Computed edits to a nanobody against Gp37 protein

Target, Gp37 protein: MAYDVIDAVIDRVRTQCPIFATVDEAWFAAPIDDLGAETPAALIYLAEDGVAGEAETLRPVQAVTLTYGLWILCPHAQFRQARSEVRAALFGHAIDEIHNPLEYRGGQTTDIRGEFIWWREFWTTDTWLHDGPV

Starting nanobody, numbered sequentially rather than by an antibody scheme: QVQLQESGGGLVQAGGSLRLSCAVSGSLSSISQVGWYRQAPGKQREFVASIFSSGITKYRDSVKGRFTISRDNAKNTVYLQMNSLKPEDTAVYYCNADLVSGGRNFTYGIYWGQGTQVTVSS

Backbone model:
Amino acid sequence: MAYDVIDAVIDRVRTQCPIFATVDEAWFAAPIDDLGAETPAALIYLAEDGVAGEAETLRPVQAVTLTYGLWILCPHAQFRQARSEVRAALFGHAIDEIHNPLEYRGGQTTDIRGEFIWWREFWTTDTWLHDGPV
Amino acid sequence: QVQLQESGGGLVQAGGSLRLSCAVSGSLSSISQVGWYRQAPGKQREFVASIFSSGITKYRDSVKGRFTISRDNAKNTVYLQMNSLKPEDTAVYYCNADLVSGGRNFTYGIYWGQGTQVTVSS
Repeated sequence: MAYDVIDAVIDRVRTQCPIFATVDEAWFAAPIDDLGAETPAALIYLAEDGVAGEAETLRPVQAVTLTYGLWILCPHAQFRQARSEVRAALFGHAIDEIHNPLEYRGGQTTDIRGEFIWWREFWTTDTWLHDGPV
Repeated sequence: QVQLQESGGGLVQAGGSLRLSCAVSGSLSSISQVGWYRQAPGKQREFVASIFSSGITKYRDSVKGRFTISRDNAKNTVYLQMNSLKPEDTAVYYCNADLVSGGRNFTYGIYWGQGTQVTVSS
């Protein structure tokens, strides 16, 4: 069972959010002019993995929070639908039995370029680190 | 307040090398990724390379194999080693940081430097 479930999050959005022409892993941190992909697009990255609790002293098991950033890049006319589809796909969805249901952490319009919105939002899940194969 | 400062730009002959630095200072939170972008006169800003907190690196196809992005966490500095430079690499190079902190108060922000000029002559 993989600790980082980014591929599963991408696949979930790709299959459950038909508005997007492109769903893939993001390679950028900020709006770019040369995206090279069809829009509407959802581009996803692991933004942070952080400690959620102390490691167990008798068994090296530690709670961690995975934070996924999700870019929505789309024309103004499609923005509300794009956000609605992402929320329907991810809110409360558990990727597997060792990852807690995804939680929304907020979002913001980062840039507007002509008729295009560059929106970024964040989703978190908690899981556990172990001292062996997972 | 987070600030980014680029350095290491300059004039170099085709085939030469430069190393750019991006120093991150100010009120720091968890750096999710740092990236390099470039803009030539009359052109749009384009992605060059990025390094994520995980250590994963991504590159624009045209620089892959010539440029290497790296990170020194002790100095809060990200480097772009640029080898085999071509006149087409001439641009102002900007660094950008994506900071995400998932602690008790979830915070996030995107920050840009002011840029450093790289000029590659024939």

All structures and binding outcomes here were predicted by computation, and none was tested experimentally.

Introducing S32N into the binder lowered its predicted affinity for the target. In CDR1, S32 had rested against target strand residue A47 and formed a hydrogen bond with its backbone. N32 kept the packing but lost the bond, suggesting that the longer amide could not place a polar group where the small hydroxyl had fitted. The edit was discarded.

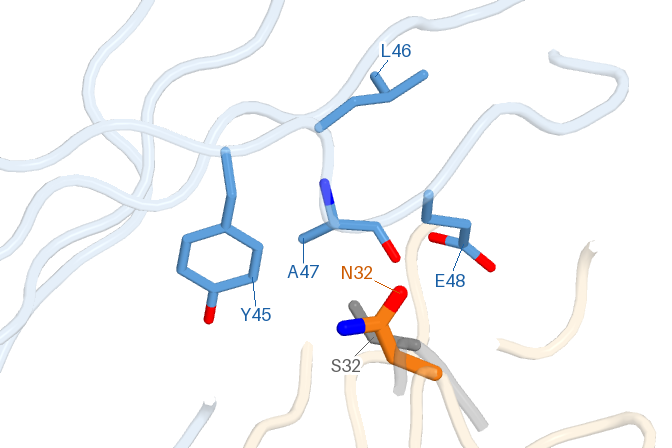
S32N near target Y45, L46, A47 and E48, with the old side chain in gray, the new one in orange and target residues in blue. Only one of the repeated predictions is pictured each time, with dashes for its possible hydrogen bonds; the text follows the consensus of the predictions, so the two can differ.

According to the structural model, I110D greatly decreased binding. I110, in CDR3, had lain against target W71 and R120. The candidate could not be placed reliably on the target, so its new contacts were unknown. Aspartate can pair with arginine, but with the surrounding binder residues as they stood, it may not have compensated for the lost hydrophobic contact. The starting sequence was retained.

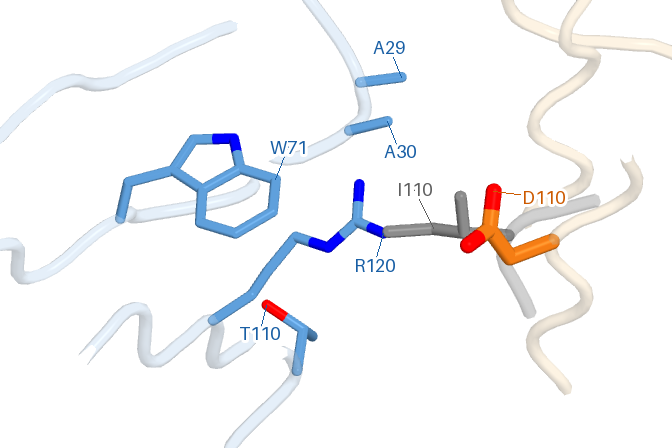
I110D with target A29, A30, W71, T110 and R120.

Checked in silico, D98F looked like a large downgrade. D98, also in CDR3, had made a hydrogen bond to target Y45 and a salt bridge with target R120, both on strands. A phenyl ring can form neither and needs more room. No dependable complex was obtained, plausibly because these polar links were removed, and the edit was dropped.

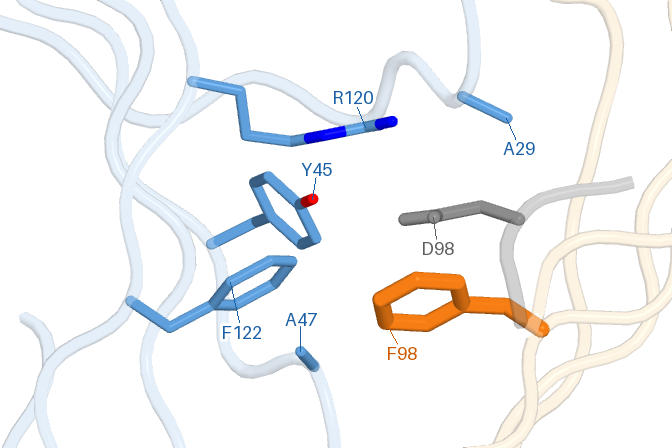
D98F with target A29, Y45, A47, R120 and F122.

The CDR3 combination N96L, S101P and Y108E sharply weakened predicted affinity. Binder N96 had only grazed target A29 and A30, and binder S101 had only grazed target E48. Binder Y108 had been more involved, packing against target G107, Q108 and F122 and hydrogen bonding to the G107 backbone. The candidate's binding position was uncertain. Replacing that aromatic ring with a charge was a possible cause, although proline could also have distorted the loop. None of the edits was kept.

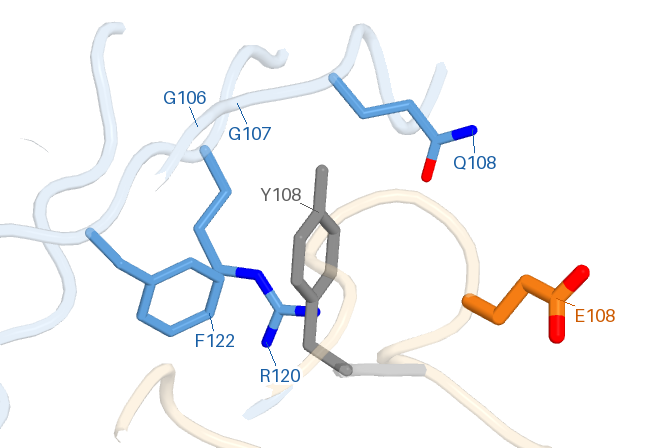
Y108E with target G106, G107, Q108, R120 and F122, with the variant laid onto the earlier design's pose.

Versus the best design so far, the candidate with Q33S, F52S and T107D was predicted to bind worse. In CDR1, Q33 had packed on target A29 and hydrogen bonded to the backbone of target F28 and A29, whereas S33 hardly reached A29. In CDR2, F52 had lain against target W27 and Y45, whereas S52 held no lasting contact. Binder position 107 stayed clear of the target in both designs. Binder Y37 and S50 also lost their hydrogen bonds to the target backbone at A29 and W27, respectively, though Y37 gained packing on target A30 and binder I110 on target T110. Shortening both side chains together probably left this target loop less well covered, and the candidate was set aside.

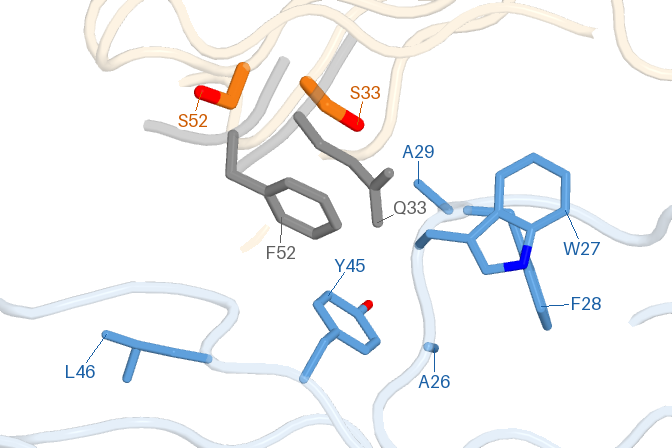
Q33S and F52S with target A26, W27, F28, A29, Y45 and L46.

With S32L, S101I and G102N, the predicted interface was far poorer than that of the best design so far. Leucine removed the hydroxyl at binder position 32, which had been bonded to the target A47 backbone. In CDR3, isoleucine added bulk at a marginal contact, and asparagine replaced a glycine whose backbone had bonded to target E48. The model settled on no trustworthy arrangement. Crowding along this target strand was conceivable, but no single edit could be blamed, and all were discarded.

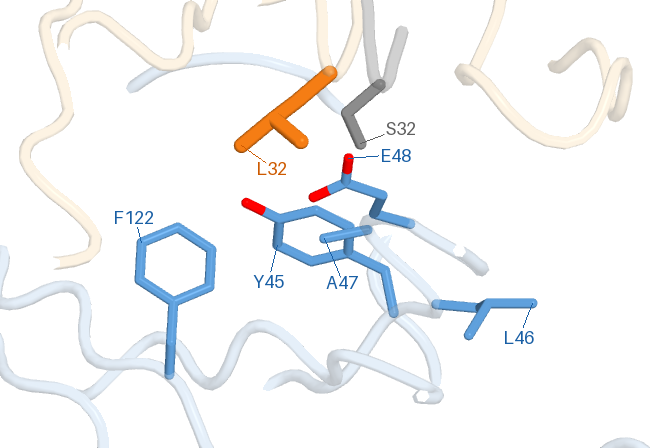
S32L with target Y45, L46, A47, E48 and F122.

Introducing G102N, Y108E and I110Y greatly lowered the binder's predicted affinity. These edits altered the CDR3 glycine bonded to target E48, removed the ring lying on target F122, and put a larger side chain where isoleucine had met target W71 and R120. No reliable complex emerged to show which mattered. G102N and Y108E had each appeared in another poorly rated combination, but neither had been isolated. The starting sequence remained the best design so far.

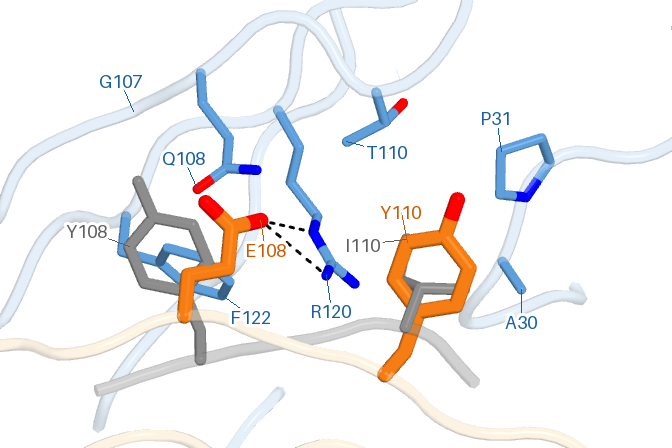
I110Y and Y108E with target A30, P31, G107, Q108, T110, R120 and F122.

According to the structural model, Q33I increased binding. The CDR1 isoleucine gave up glutamine's hydrogen bonds to the backbone of target F28 and A29, but it kept the packing on A29 and added packing on target Y45. This suggested that filling the space between the target loop and the tyrosine ring with a nonpolar side chain was worth more than those bonds, a role the short serine tried earlier could not fill. Q33I was carried forward.

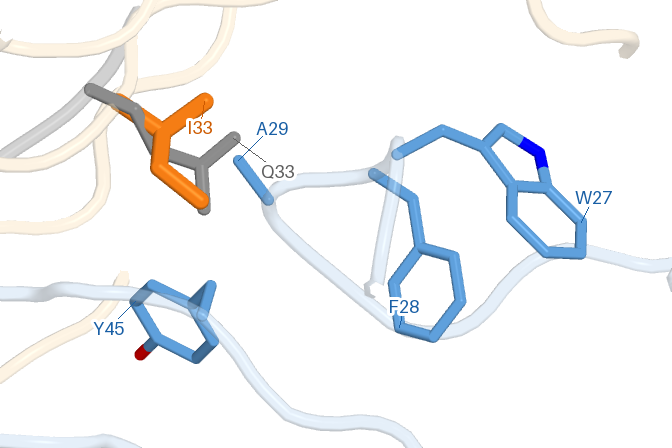
Q33I with target W27, F28, A29 and Y45.

When checked computationally, S50F, G103D and F106E together appeared to be a major step down. In CDR2, S50 had hydrogen bonded to the target W27 backbone. In CDR3, the G103 backbone had bonded to target R105, and F106 had packed among target T67, R105 and F122. The candidate could not be positioned with confidence. Although the new acids might have attracted R105, the edits also exchanged a small hydroxyl for a bulky ring and removed an aromatic contact, either of which could have been costly. They were not retained.

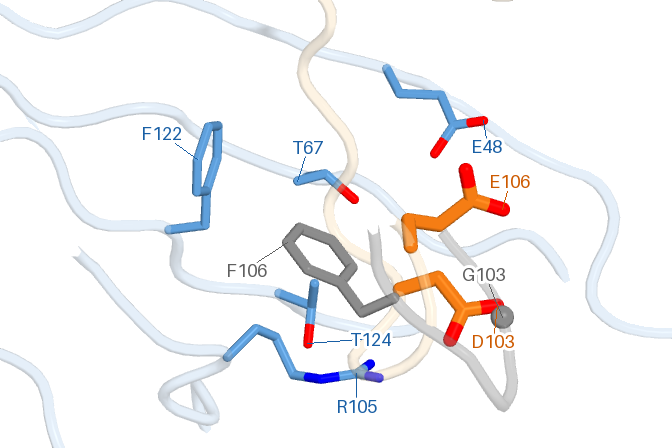
F106E and G103D with target E48, T67, R105, F122 and T124, with the variant laid onto the earlier design's pose.

The edit D98E weakened predicted affinity. Glutamate preserved the hydrogen bond to target Y45 and the salt bridge with target R120, and it packed on Y45 and F122 in place of A29. Elsewhere, binder S32 lost its bond to the target A47 backbone, binder R60 lost its salt bridge with target D34, and binder V100 shifted from target A47 to E48, which binder S30 now also engaged. The longer side chain may have nudged the binder out of its earlier fit in this sequence context. The best design so far kept D98.

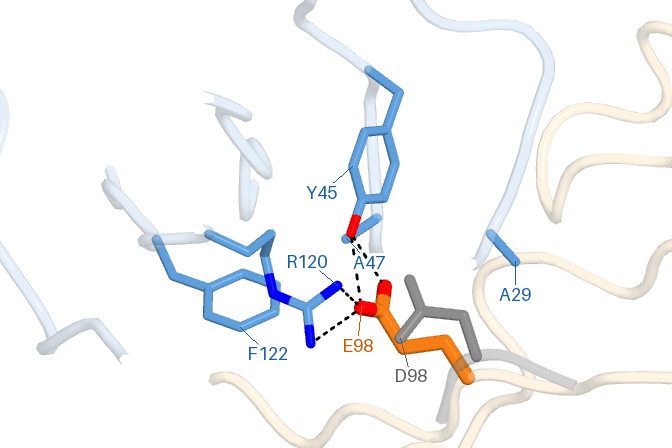
D98E with target A29, Y45, A47, R120 and F122.

Against the best design so far, D98G, F106H and G109Y gave much worse modelled binding. Glycine at binder position 98 removed the acid that engaged target Y45 and R120. Histidine put a smaller, more polar ring beside target T67, R105 and F122, and tyrosine added bulk where binder G109 had just brushed target R120. With no credible placement, these CDR3 effects could not be separated, although the result agreed with D98F in suggesting a need for the acid. The candidate was dropped.

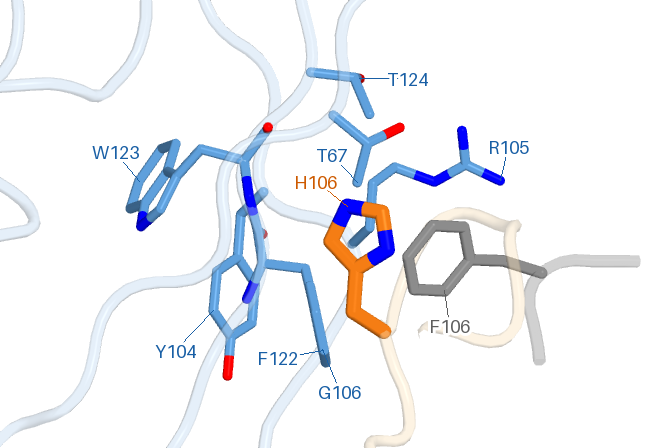
F106H with target T67, Y104, R105, G106, F122, W123 and T124, with the variant laid onto the earlier design's pose.

The modelled interface with F106Y was weaker than that of the best design so far. The tyrosine hydrogen bonded to target T67 and packed on target R105 and T124, but it no longer lay against target F122. Binder S30 gained a bond to target E48, while binder R60 lost its salt bridge with target D34. Satisfying the added hydroxyl may have drawn the ring away from a more useful aromatic contact. F106 was retained.

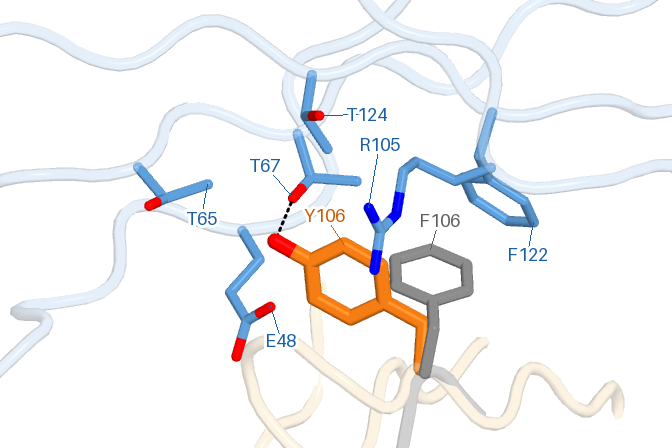
F106Y with target E48, T65, T67, R105, F122 and T124.

Introducing F52Q, D98E and I110D greatly raised the binder's predicted affinity. Binder E98 and D110 both formed salt bridges with target R120, and E98 also hydrogen bonded to target Y45 and packed on Y45 and F122. Binder Q52 only skimmed target E25, A26 and W27, giving up phenylalanine's packing, while binder I33 gained contact with target W27 and F28. Binder Y37 gained packing on target A30 but lost its bond to the A29 backbone, and the salt bridge from binder R60 to target D34 disappeared.

D98E and I110D had each been unfavorable alone, the latter before Q33I was present, and F52Q was never tried alone. The gain therefore belonged to the combination. One interpretation was that removing the ring at binder position 52 let I33 settle against the target loop while the acids gathered around R120. All three edits joined Q33I in the best design so far.

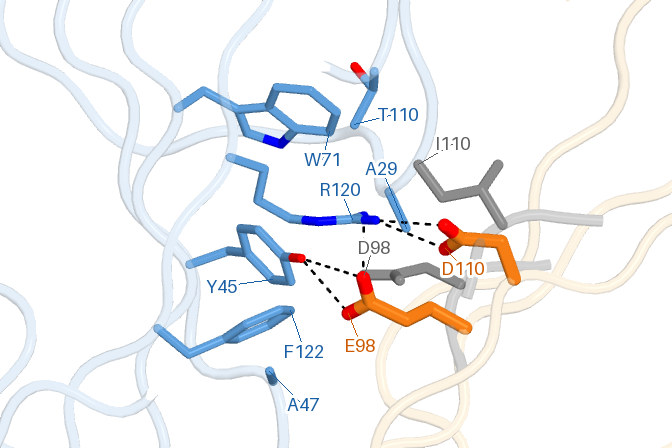
D98E and I110D with target A29, Y45, A47, W71, T110, R120 and F122.

According to the structural model, R104L, F106Y and D110L strongly decreased binding. In CDR3, R104 had made only slight contact with target R105, whereas F106 had packed on target T67, R105, F122 and T124, and D110 had paired with target R120. The complex could not be modelled confidently. Leucine could not keep that salt bridge, and F106Y had already been unfavorable alone, so both may have contributed. The edits were discarded.

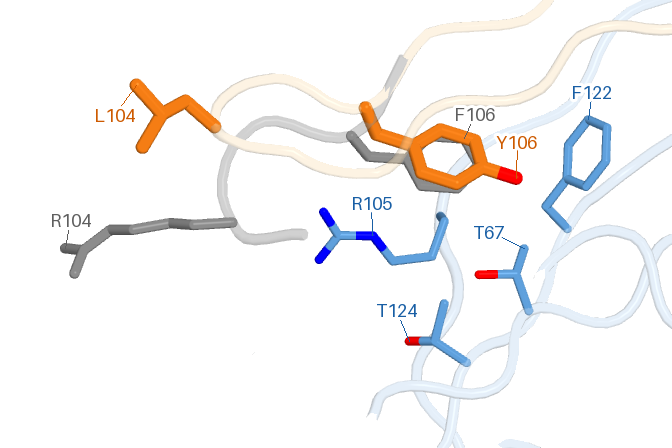
F106Y and R104L with target T67, R105, F122 and T124.

Evaluated in silico, S50V, S101G and G102S looked like a substantial downgrade. Binder V50 packed on target W27 but lacked serine's bond to its backbone. Binder G101 made no persistent contact, and binder S102 rested on target T65 without the former backbone bond to target E48. Binder S32 and I33 lost packing on target A47 and F28, respectively, and binder Y37 lost its bond to the target A30 backbone. New contacts, including a bond from binder Q52 to the target L46 backbone and a salt bridge from binder K58 to target E25, apparently did not offset these losses. The candidate was not kept.

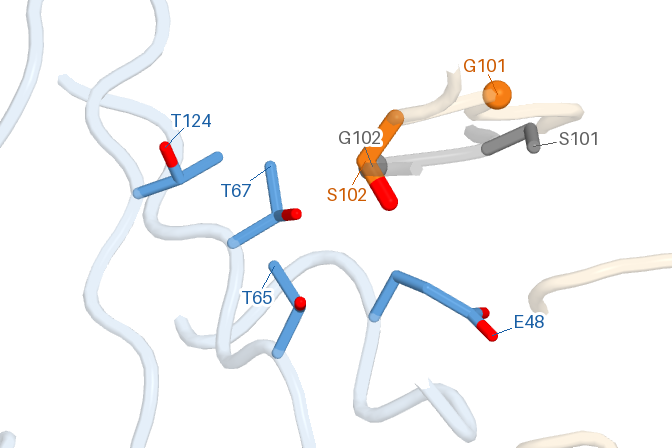
G102S and S101G with target E48, T65, T67 and T124.

The edit S50T weakened predicted affinity. Threonine kept the CDR2 hydrogen bond to the target W27 backbone, so the contacts did not explain the decline. Its extra methyl group may have fitted poorly, which would be consistent with the unfavorable combinations containing valine or phenylalanine there. S50 was retained.

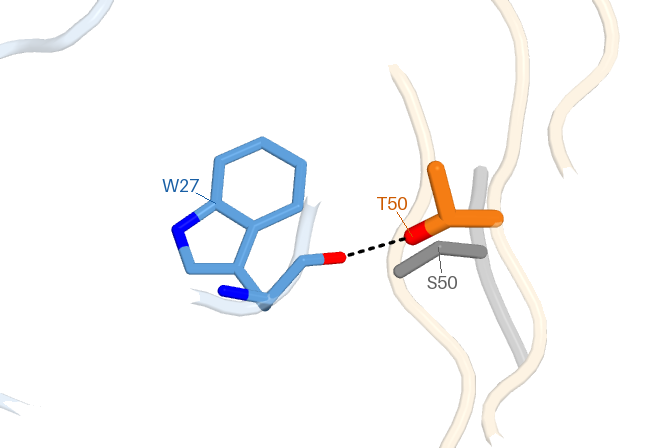
S50T with target W27.

The best design overall carried Q33I, F52Q, D98E and I110D. Its interface was modelled with confidence, and it was predicted to bind far better than the starting nanobody.

Final sequence: QVQLQESGGGLVQAGGSLRLSCAVSGSLSSISIVGWYRQAPGKQREFVASIQSSGITKYRDSVKGRFTISRDNAKNTVYLQMNSLKPEDTAVYYCNAELVSGGRNFTYGDYWGQGTQVTVSS

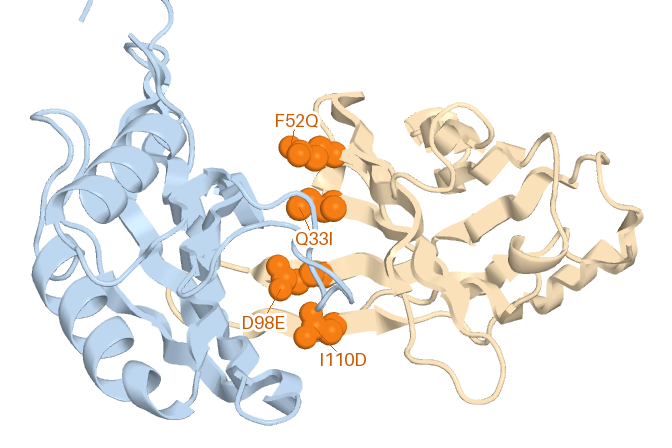
The final complex, with the target in pale blue, the binder in pale orange and the side chains that differ from the start as orange spheres.

Overall, the predictions favored a binder that covered the target loop from W27 to D33 and the nearby strands bearing Y45, R120 and F122. At binder position 33, they favored a branched hydrophobic side chain against target W27, F28 and Y45. Binder framework residues Y37, F47 and W112 also packed on the loop, and R60 paired with target D33, though none of these was varied. Near target R120, the predictions favored acids at binder positions 98 and 110, with E98 and D110 helping only when introduced together alongside Q52 in the I33 background. On the surface around target F122, they favored phenylalanine at binder position 106 and, less certainly, tyrosine at 108.

The predictions also favored small residues at the binder's hydrogen bonding sites: serine at 32 and 50, facing the backbone of target A47 and W27, and, on evidence from combinations only, glycine at 102 beside target E48. The changes to avoid were enlarging those residues, removing the acid at binder position 98, and making the ring at 106 more polar.